# A minibinder against a phage terminase small subunit

The starting design is a helical minibinder of 94 residues, set against the small subunit of a phage terminase from Bacillota. All structures and outcomes here are computed rather than measured, with binding effects predicted from modelled interfaces.

Target sequence: MEIKEDLLDQLVRNGTTGKYYIDLVDKYMDFWDLENELIADIKKRGAIVEYNNGGGQKGQKKNDSIDQRIKVNAQMLKILDSLGIKPVGDDSGDDEDEL

Starting design: SLIEELSATLAELDAELEANKDEVDPPVIRWIKKAKKLAKKAAKGGKKKRRKLARKIVKNLKNAYRKYKAKGGKPEIKVKFAEGIIEASELASQ

Backbone model:
Amino acid sequence: MEIKEDLLDQLVRNGTTGKYYIDLVDKYMDFWDLENELIADIKKRGAIVEYNNGGGQKGQKKNDSIDQRIKVNAQMLKILDSLGIKPVGDDSGDDEDEL
Amino acid sequence: SLIEELSATLAELDAELEANKDEVDPPVIRWIKKAKKLAKKAAKGGKKKRRKLARKIVKNLKNAYRKYKAKGGKPEIKVKFAEGIIEASELASQ
């Protein structure tokens, strides 16, 4: 809720017009919810999970939610870019001239 | 249509402000009710009149939003304000 409020307020301040951008914010919030579900799965099952290939064969593999979370986060950043929103403090190196 | 969506957004916003009127400055409610009247007129008007009235709707919504935010306000209501401003601004640009 506070994230959606902040994104929409930035659109208002920037003079952005068009329902297309409201829809993009809603898509961002959907991805945000999905990322939370992936985070919860990683917490519950951990980074390495047991698998069974249906024939009694067992092994270990990386939790698929880890890679899926990275992909979801990349899409969320693309949406922010499409909204014309630059996260404050997320690029502090450029703003503060850090090397 | 965009005017129908805007009218629905304004109706929901008005209802939420009325439900919380003890925490809302009276000018905020008056600006929203004016915006609703303007939207009704815009729905009946032609293209040029719609654009002109939409600009007035934007002004009323921005005044109300600024005043409402000055006291913090509820996140869900601030979202409705912002959505209404963006919708009315689109209508004003047509």
């Amino acid at each position: 809720m506070e994230i959606k409020e902040d994104l929409l307020d930035q659109l208002v301040r920037n003079g952005t017009t068009g329902k297309y951008y409201i829809d993009l914010v809603d898509k961002y919030m959907d991805f945000w919810d999905l990322e939370n579900e992936l985070i919860a799965d990683i917490k519950k099952r951990g980074a390495i999970v047991e698998y069974n290939n249906g024939g009694g064969q067992k092994g270990q593999k990386k939790n698929d939610s880890i890679d899926q979370r990275i992909k979801v986060n990349a899409q969320m950043l693309k949406i922010l870019d499409s909204l014309g929103i630059k996260p404050v403090g997320d690029d502090s190196g450029d703003d503060e001239d850090e090397l | 249509s965009l005017i129908e969506e805007l009218s629905a957004t304004l109706a929901e916003l008005d209802a939420e402000l009325e439900a919380n009127k003890d925490e809302v400055d009276p000018p905020v409610i008056r600006w929203i009710k004016k915006a609703k009247k303007l939207a009704k007129k815009a729905a009946k008007g032609g293209k040029k009149k719609r654009r002109k009235l939409a600009r007035k709707i934007v002004k009323n919504l921005k005044n109300a939003y600024r005043k409402y935010k000055a006291k913090g306000g509820k996140p869900e209501i601030k979202v409705k304000f912002a959505e209404g401003i963006i919708e009315a601004s689109e209508l004003a640009s047509q």

The binder's fourth helix lies across the target's hydrophobic Leu8, Leu11, Val12 and Ile22 and reaches the loop at Thr17 and Gly18. Its third helix meets target Asp9, and its first touches target Lys19. Each mutant is made from, and compared with, the best design so far.

## Mutant 1

Q: Does Tyr65Phe/Glu83Arg/Glu90Leu compromise binding?

A: Yes, predicted binding is severely compromised. The binder gives up the hydroxyl that bonds to target Asp9, the charge that pairs with Lys4, and the carboxylate that bonds to the Lys19 backbone. The mutant cannot be placed reliably, so its new contacts are unknown.

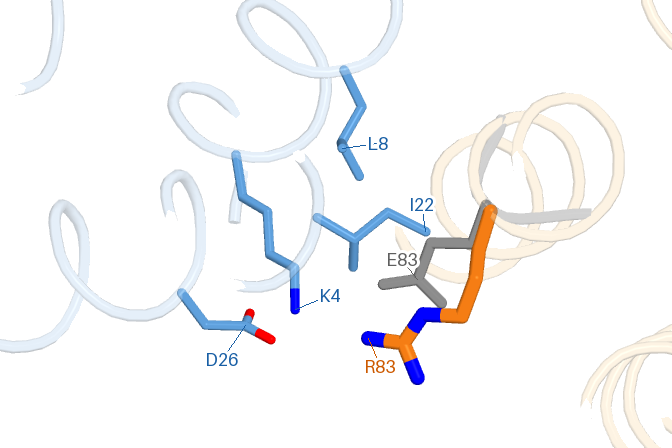
Glu83Arg on the earlier design's pose, old side chain gray and new orange, with target Lys4, Leu8, Ile22 and Asp26 in blue. The close-ups each come from a single predicted structure, whose polar contacts are dashed; the description keeps to bonds found in a majority of the models.

## Mutant 2

Q: Is Lys69Asp/Ala82Ser/Ile85Phe affinity-enhancing, affinity-reducing or affinity-neutral?

A: Strongly affinity-reducing in the prediction, with no dependable pose. Binder Asp69 may repel target Asp9, which the lysine attracted. Serine also brings polarity to target Leu8, and phenylalanine may crowd target Val12.

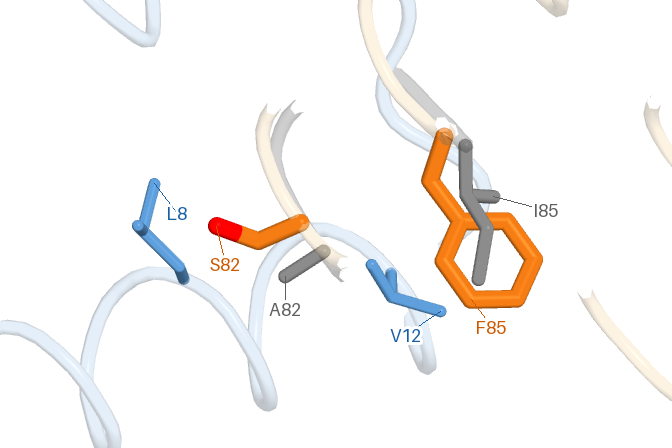
Ala82Ser/Ile85Phe on the earlier pose, beside target Leu8 and Val12.

## Mutant 3

Q: Where does Pro75Ser belong: stronger binder, weaker binder or no change?

A: Stronger binder, as modelled, and the mutation is carried forward. Proline, early in the fourth helix, only rests against target Met1. Serine keeps that contact and adds hydrogen bonds to the target's Met1 backbone and Glu5, which probably explains the gain.

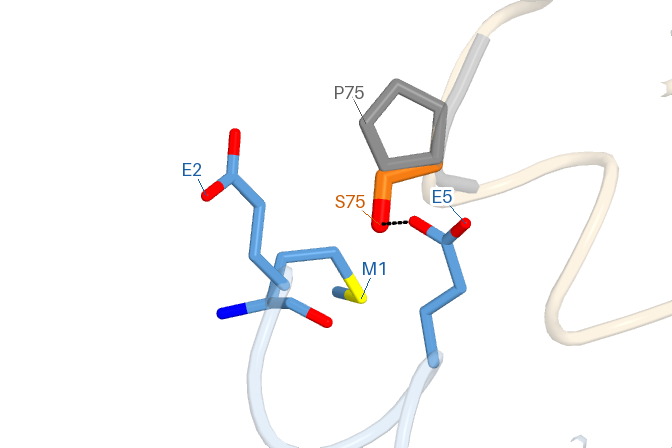
Pro75Ser with target Met1, Glu2 and Glu5.

## Mutant 4

Q: Is binding compromised by Lys78Gln/Ile85Leu/Ile86Thr?

A: Yes, predicted binding falls sharply, and the pose is uncertain. Glutamine cannot keep the salt bridge to target Glu5, and leucine changes the shape facing target Val12. Threonine, smaller and more polar, may poorly fill isoleucine's place among target Leu11, Val12 and Ile22.

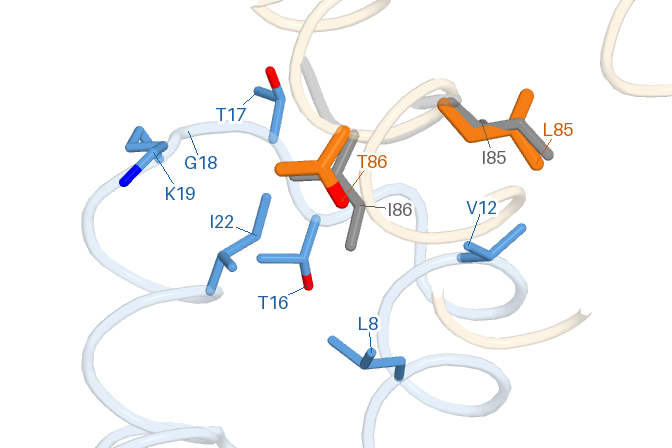
Ile85Leu/Ile86Thr on the earlier pose, near target Leu8, Val12, Thr17 and Ile22.

## Mutant 5

Q: Does Val79Leu/Glu90His enhance affinity, reduce it or leave it alone?

A: It greatly reduces predicted affinity, and no trustworthy pose emerges. Binder Val79 nestles among target Met1, Lys4, Glu5 and Leu8, where leucine may be too long. Histidine may also fail to replace glutamate's hydrogen bond to the target Lys19 backbone.

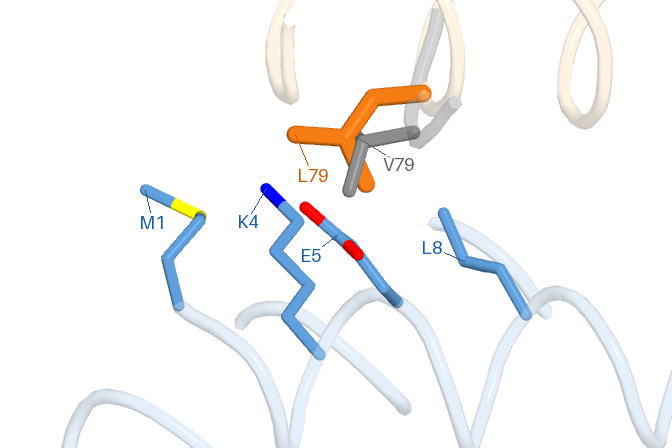
Val79Leu with target Met1, Lys4, Glu5 and Leu8.

## Mutant 6

Q: Does Glu16Leu/Glu87Met/Ser93Asn give a stronger binder, a weaker binder or no change?

A: A stronger predicted binder, so all three mutations stay. Binder position 16 makes no lasting target contact, and position 93 only grazes target Thr17, before and after. Methionine takes over glutamate's contact with target Ile22, plausibly a better hydrophobic match, while binder Glu5 gains a salt bridge to target Lys19. No single mutation can be credited.

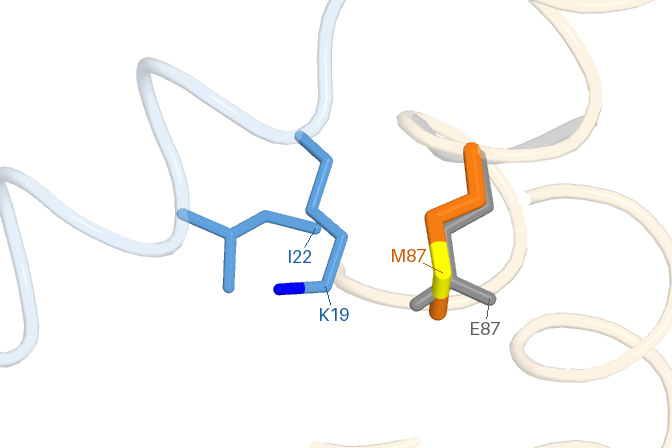
Glu87Met with target Lys19 and Ile22.

## Mutant 7

Q: Does Glu5Trp/Ser89Gly in the binder compromise binding?

A: It doesn't; it strengthens predicted binding, and both mutations are kept. Tryptophan loses the salt bridge to target Lys19 but still lies against it, while glycine barely reaches target Thr17, which serine touched. Binder Ile86 gains a backbone-to-backbone hydrogen bond with target Gly18, and binder Asn93 bonds to target Thr17. Glycine may let the helix settle closer to the loop, though neither mutation is tested alone.

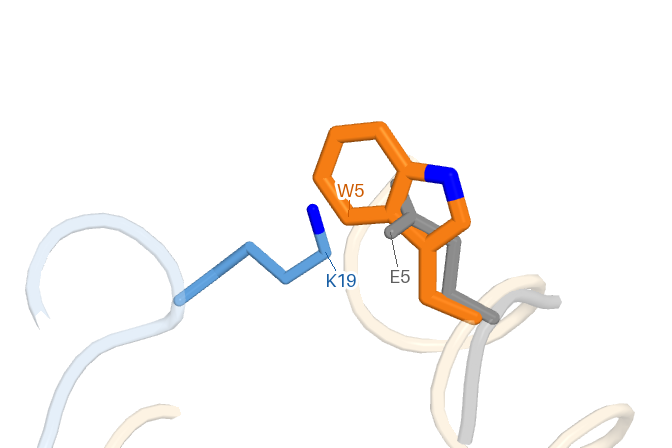
Glu5Trp with target Lys19.

## Mutant 8

Q: Is Lys78Ala affinity-enhancing, affinity-reducing or affinity-neutral?

A: About affinity-neutral in the prediction, and it is not adopted. Alanine still touches target Glu5 but loses the salt bridge. Binder Lys69 picks up a bridge to that glutamate, which may compensate.

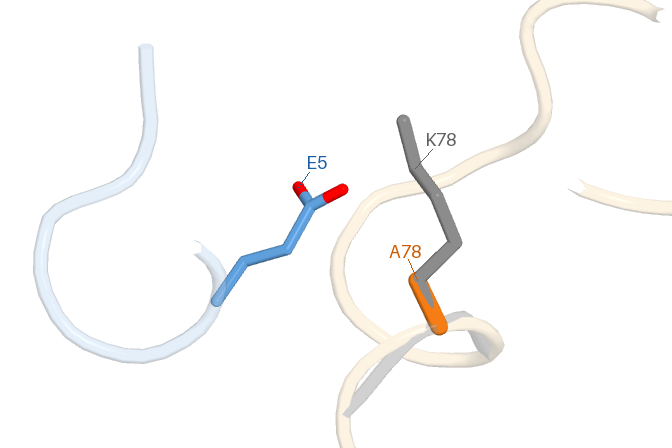
Lys78Ala with target Glu5.

## Mutant 9

Q: Which bin fits Lys69Ala/Lys78Tyr: stronger, weaker or unchanged?

A: Far weaker, as computed, with no reliable placement. The binder lysines that pair with target Asp9 and Glu5 both go. Since Lys78 alone is dispensable, the cause may be losing Lys69, losing both charges together, or adding tyrosine's bulk.

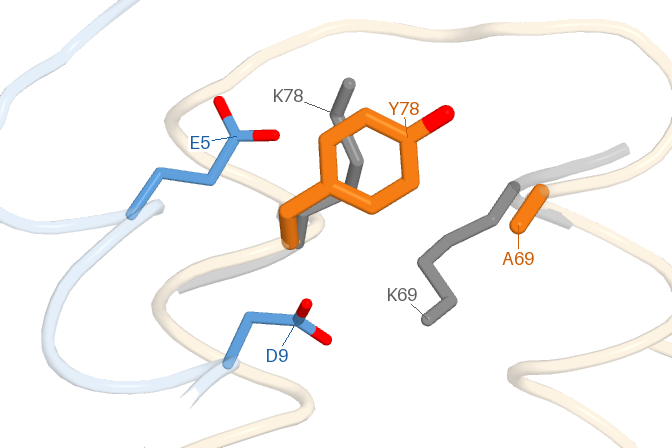
Lys69Ala/Lys78Tyr on the earlier pose, with target Glu5 and Asp9.

## Mutant 10

Q: Does binding suffer with Glu83Gly/Glu90Asp?

A: Yes, predicted binding suffers badly. Glycine loses the salt bridge to target Lys4 and the contact with Leu8, only brushes Ile22, and may loosen the binder's helix. Aspartate keeps glutamate's contacts with target Gly18 and Lys19, but binder Met87 loses its hold on target Lys19 and Ile22.

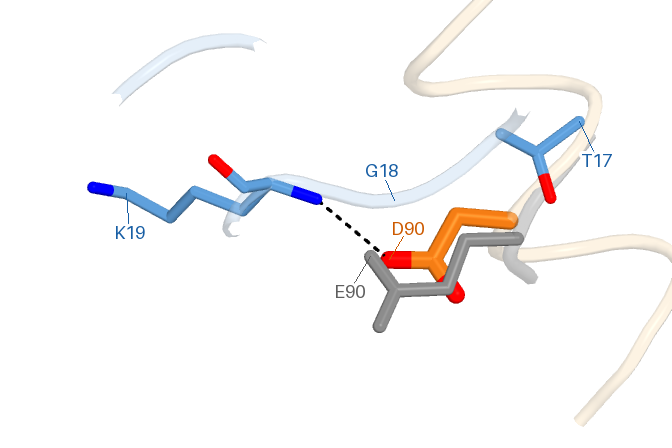
Glu90Asp with target Thr17, Gly18 and Lys19.

## Mutant 11

Q: Does Glu83Arg alone enhance, reduce or preserve affinity?

A: It reduces predicted affinity. Glutamate pairs with target Lys4 while sitting near the like charge of Asp26; arginine pairs with Asp26 and sits near Lys4. Contacts from binder position 83 to target Leu8 and from binder Met87 to target Lys19 disappear, so poorer packing may tip this trade.

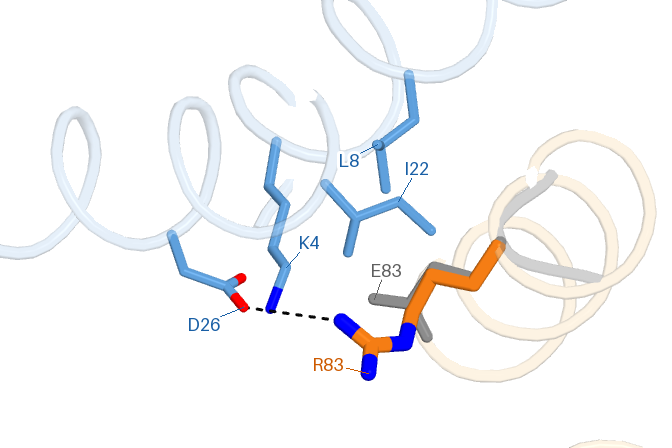
Glu83Arg with target Lys4, Leu8, Ile22 and Asp26.

## Mutant 12

Q: Is the Ile85Glu/Ile86Arg mutant a stronger binder, a weaker one or no different?

A: A far weaker predicted binder, whose pose is unresolved. Both isoleucines cover target Val12, and binder Ile86 also reaches target Leu11 and Ile22. Burying charges on that hydrophobic surface is probably costly.

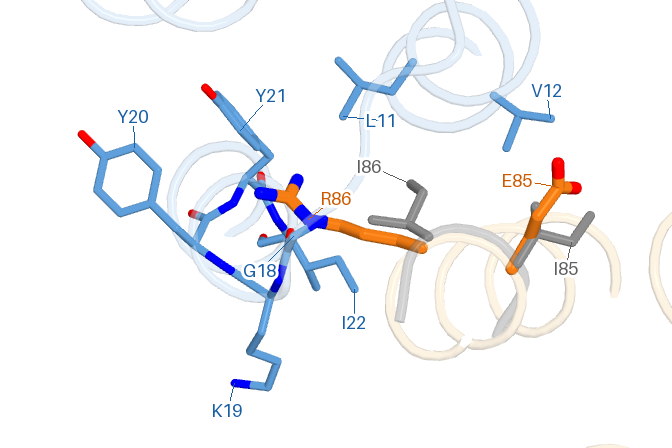
Ile85Glu/Ile86Arg on the earlier pose, near target Leu11, Val12, Gly18 and Ile22.

## Mutant 13

Q: Does Trp5Asp/Ser75Tyr/Gly89Gln compromise binding?

A: Yes, heavily in the prediction, and the new contacts cannot be trusted. Aspartate offers target Lys19 less surface than tryptophan, tyrosine may disrupt serine's hydrogen bond to target Glu5, and glutamine may crowd target Thr17.

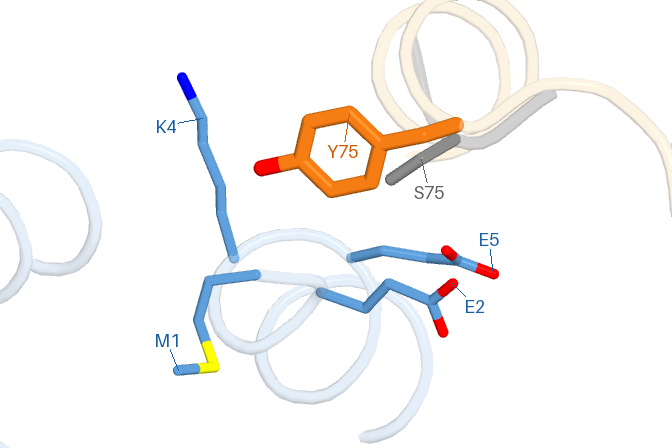
Ser75Tyr with target Met1, Glu2, Lys4 and Glu5.

## Mutant 14

Q: Is Glu90Leu by itself affinity-enhancing, affinity-reducing or affinity-neutral?

A: Strongly affinity-reducing, as modelled. Leucine still touches target Gly18, but its side chain cannot hydrogen-bond to the Lys19 backbone. The bonds from binder Ile86 and Asn93 to target Gly18 and Thr17 vanish too, suggesting that glutamate anchors the helix along this loop. A new contact between binder Trp5 and target Ile22 does not make up the loss.

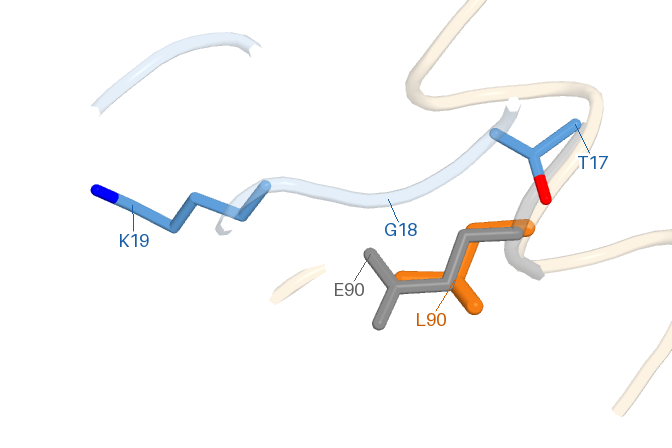
Glu90Leu with target Thr17, Gly18 and Lys19.

## Mutant 15

Q: Where does Lys78Asn/Glu83Phe/Ile86Lys fall: stronger, weaker or unchanged?

A: Far weaker by prediction, without a convincing pose. The binder sheds the charges that pair with target Glu5 and Lys4, and brings a lysine to the hydrophobic site at target Leu11, Val12 and Ile22. Given that Lys78Ala is tolerated, the other two mutations are the likelier causes.

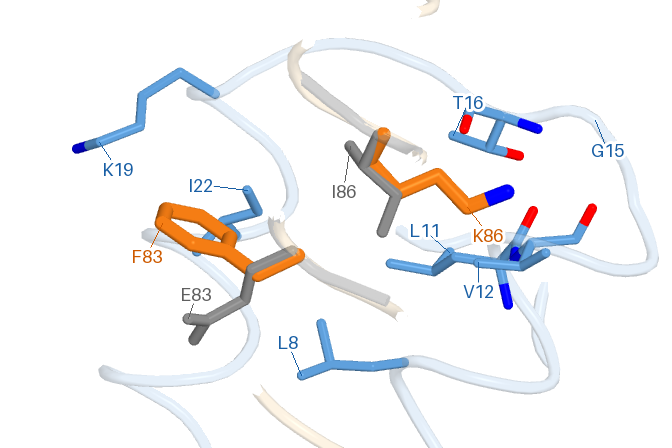
Glu83Phe/Ile86Lys on the earlier pose, near target Leu8, Leu11, Val12 and Ile22.

## Mutant 16

Q: Is binding compromised by Ala82Trp/Ile86Asn?

A: Yes, predicted binding drops steeply, and the placement is doubtful. Tryptophan may not fit where alanine meets target Leu8, and polar asparagine probably suits target Leu11, Val12 and Ile22 less well than isoleucine.

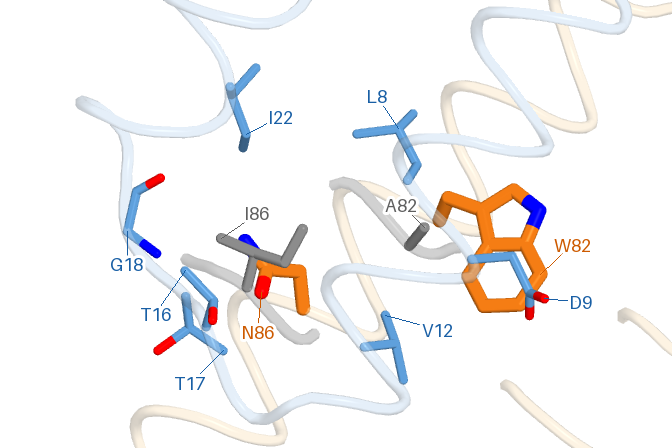
Ala82Trp/Ile86Asn near target Leu8, Asp9, Val12 and Ile22.

## What this target wants

The best design overall is mutant 7, which carries Glu5Trp/Glu16Leu/Pro75Ser/Glu87Met/Ser89Gly/Ser93Asn. It has a confidently modelled interface and is predicted to bind far better than the start.

Final design: SLIEWLSATLAELDALLEANKDEVDPPVIRWIKKAKKLAKKAAKGGKKKRRKLARKIVKNLKNAYRKYKAKGGKSEIKVKFAEGIIMAGELANQ

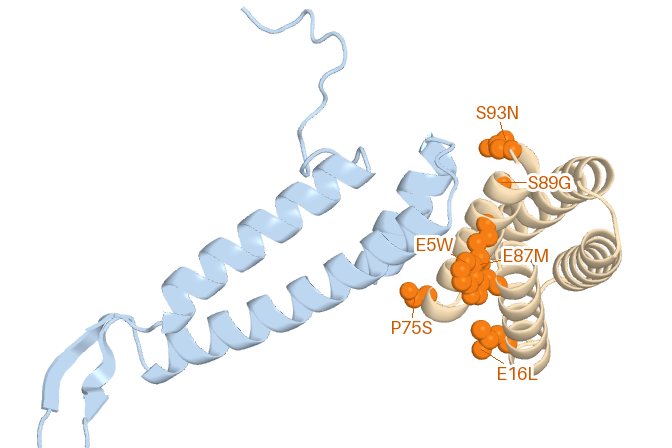
The final complex, target pale blue and binder pale orange, with side chains that differ from the start as orange spheres.

The predictions favor a compact hydrophobic face on the binder's fourth helix: Val79, Ala82, Ile85, Ile86 and Met87 against target Leu8, Leu11, Val12 and Ile22. That evidence comes from combined mutations, as does the support for binder Trp5, Gly89 and Asn93 around the target's loop.

Single mutations speak most clearly for three polar binder residues: Ser75 bonding to target Glu5, Glu83 pairing with target Lys4, and Glu90 bonding to the target Lys19 backbone. Binder Lys78 can give way to alanine with Lys69 present, but keeping some positive charge near target Glu5 and Asp9 appears useful.

The predictions disfavor charged or polar residues at binder position 86, extra bulk at positions 79 and 82, and replacing either Glu83 or Glu90.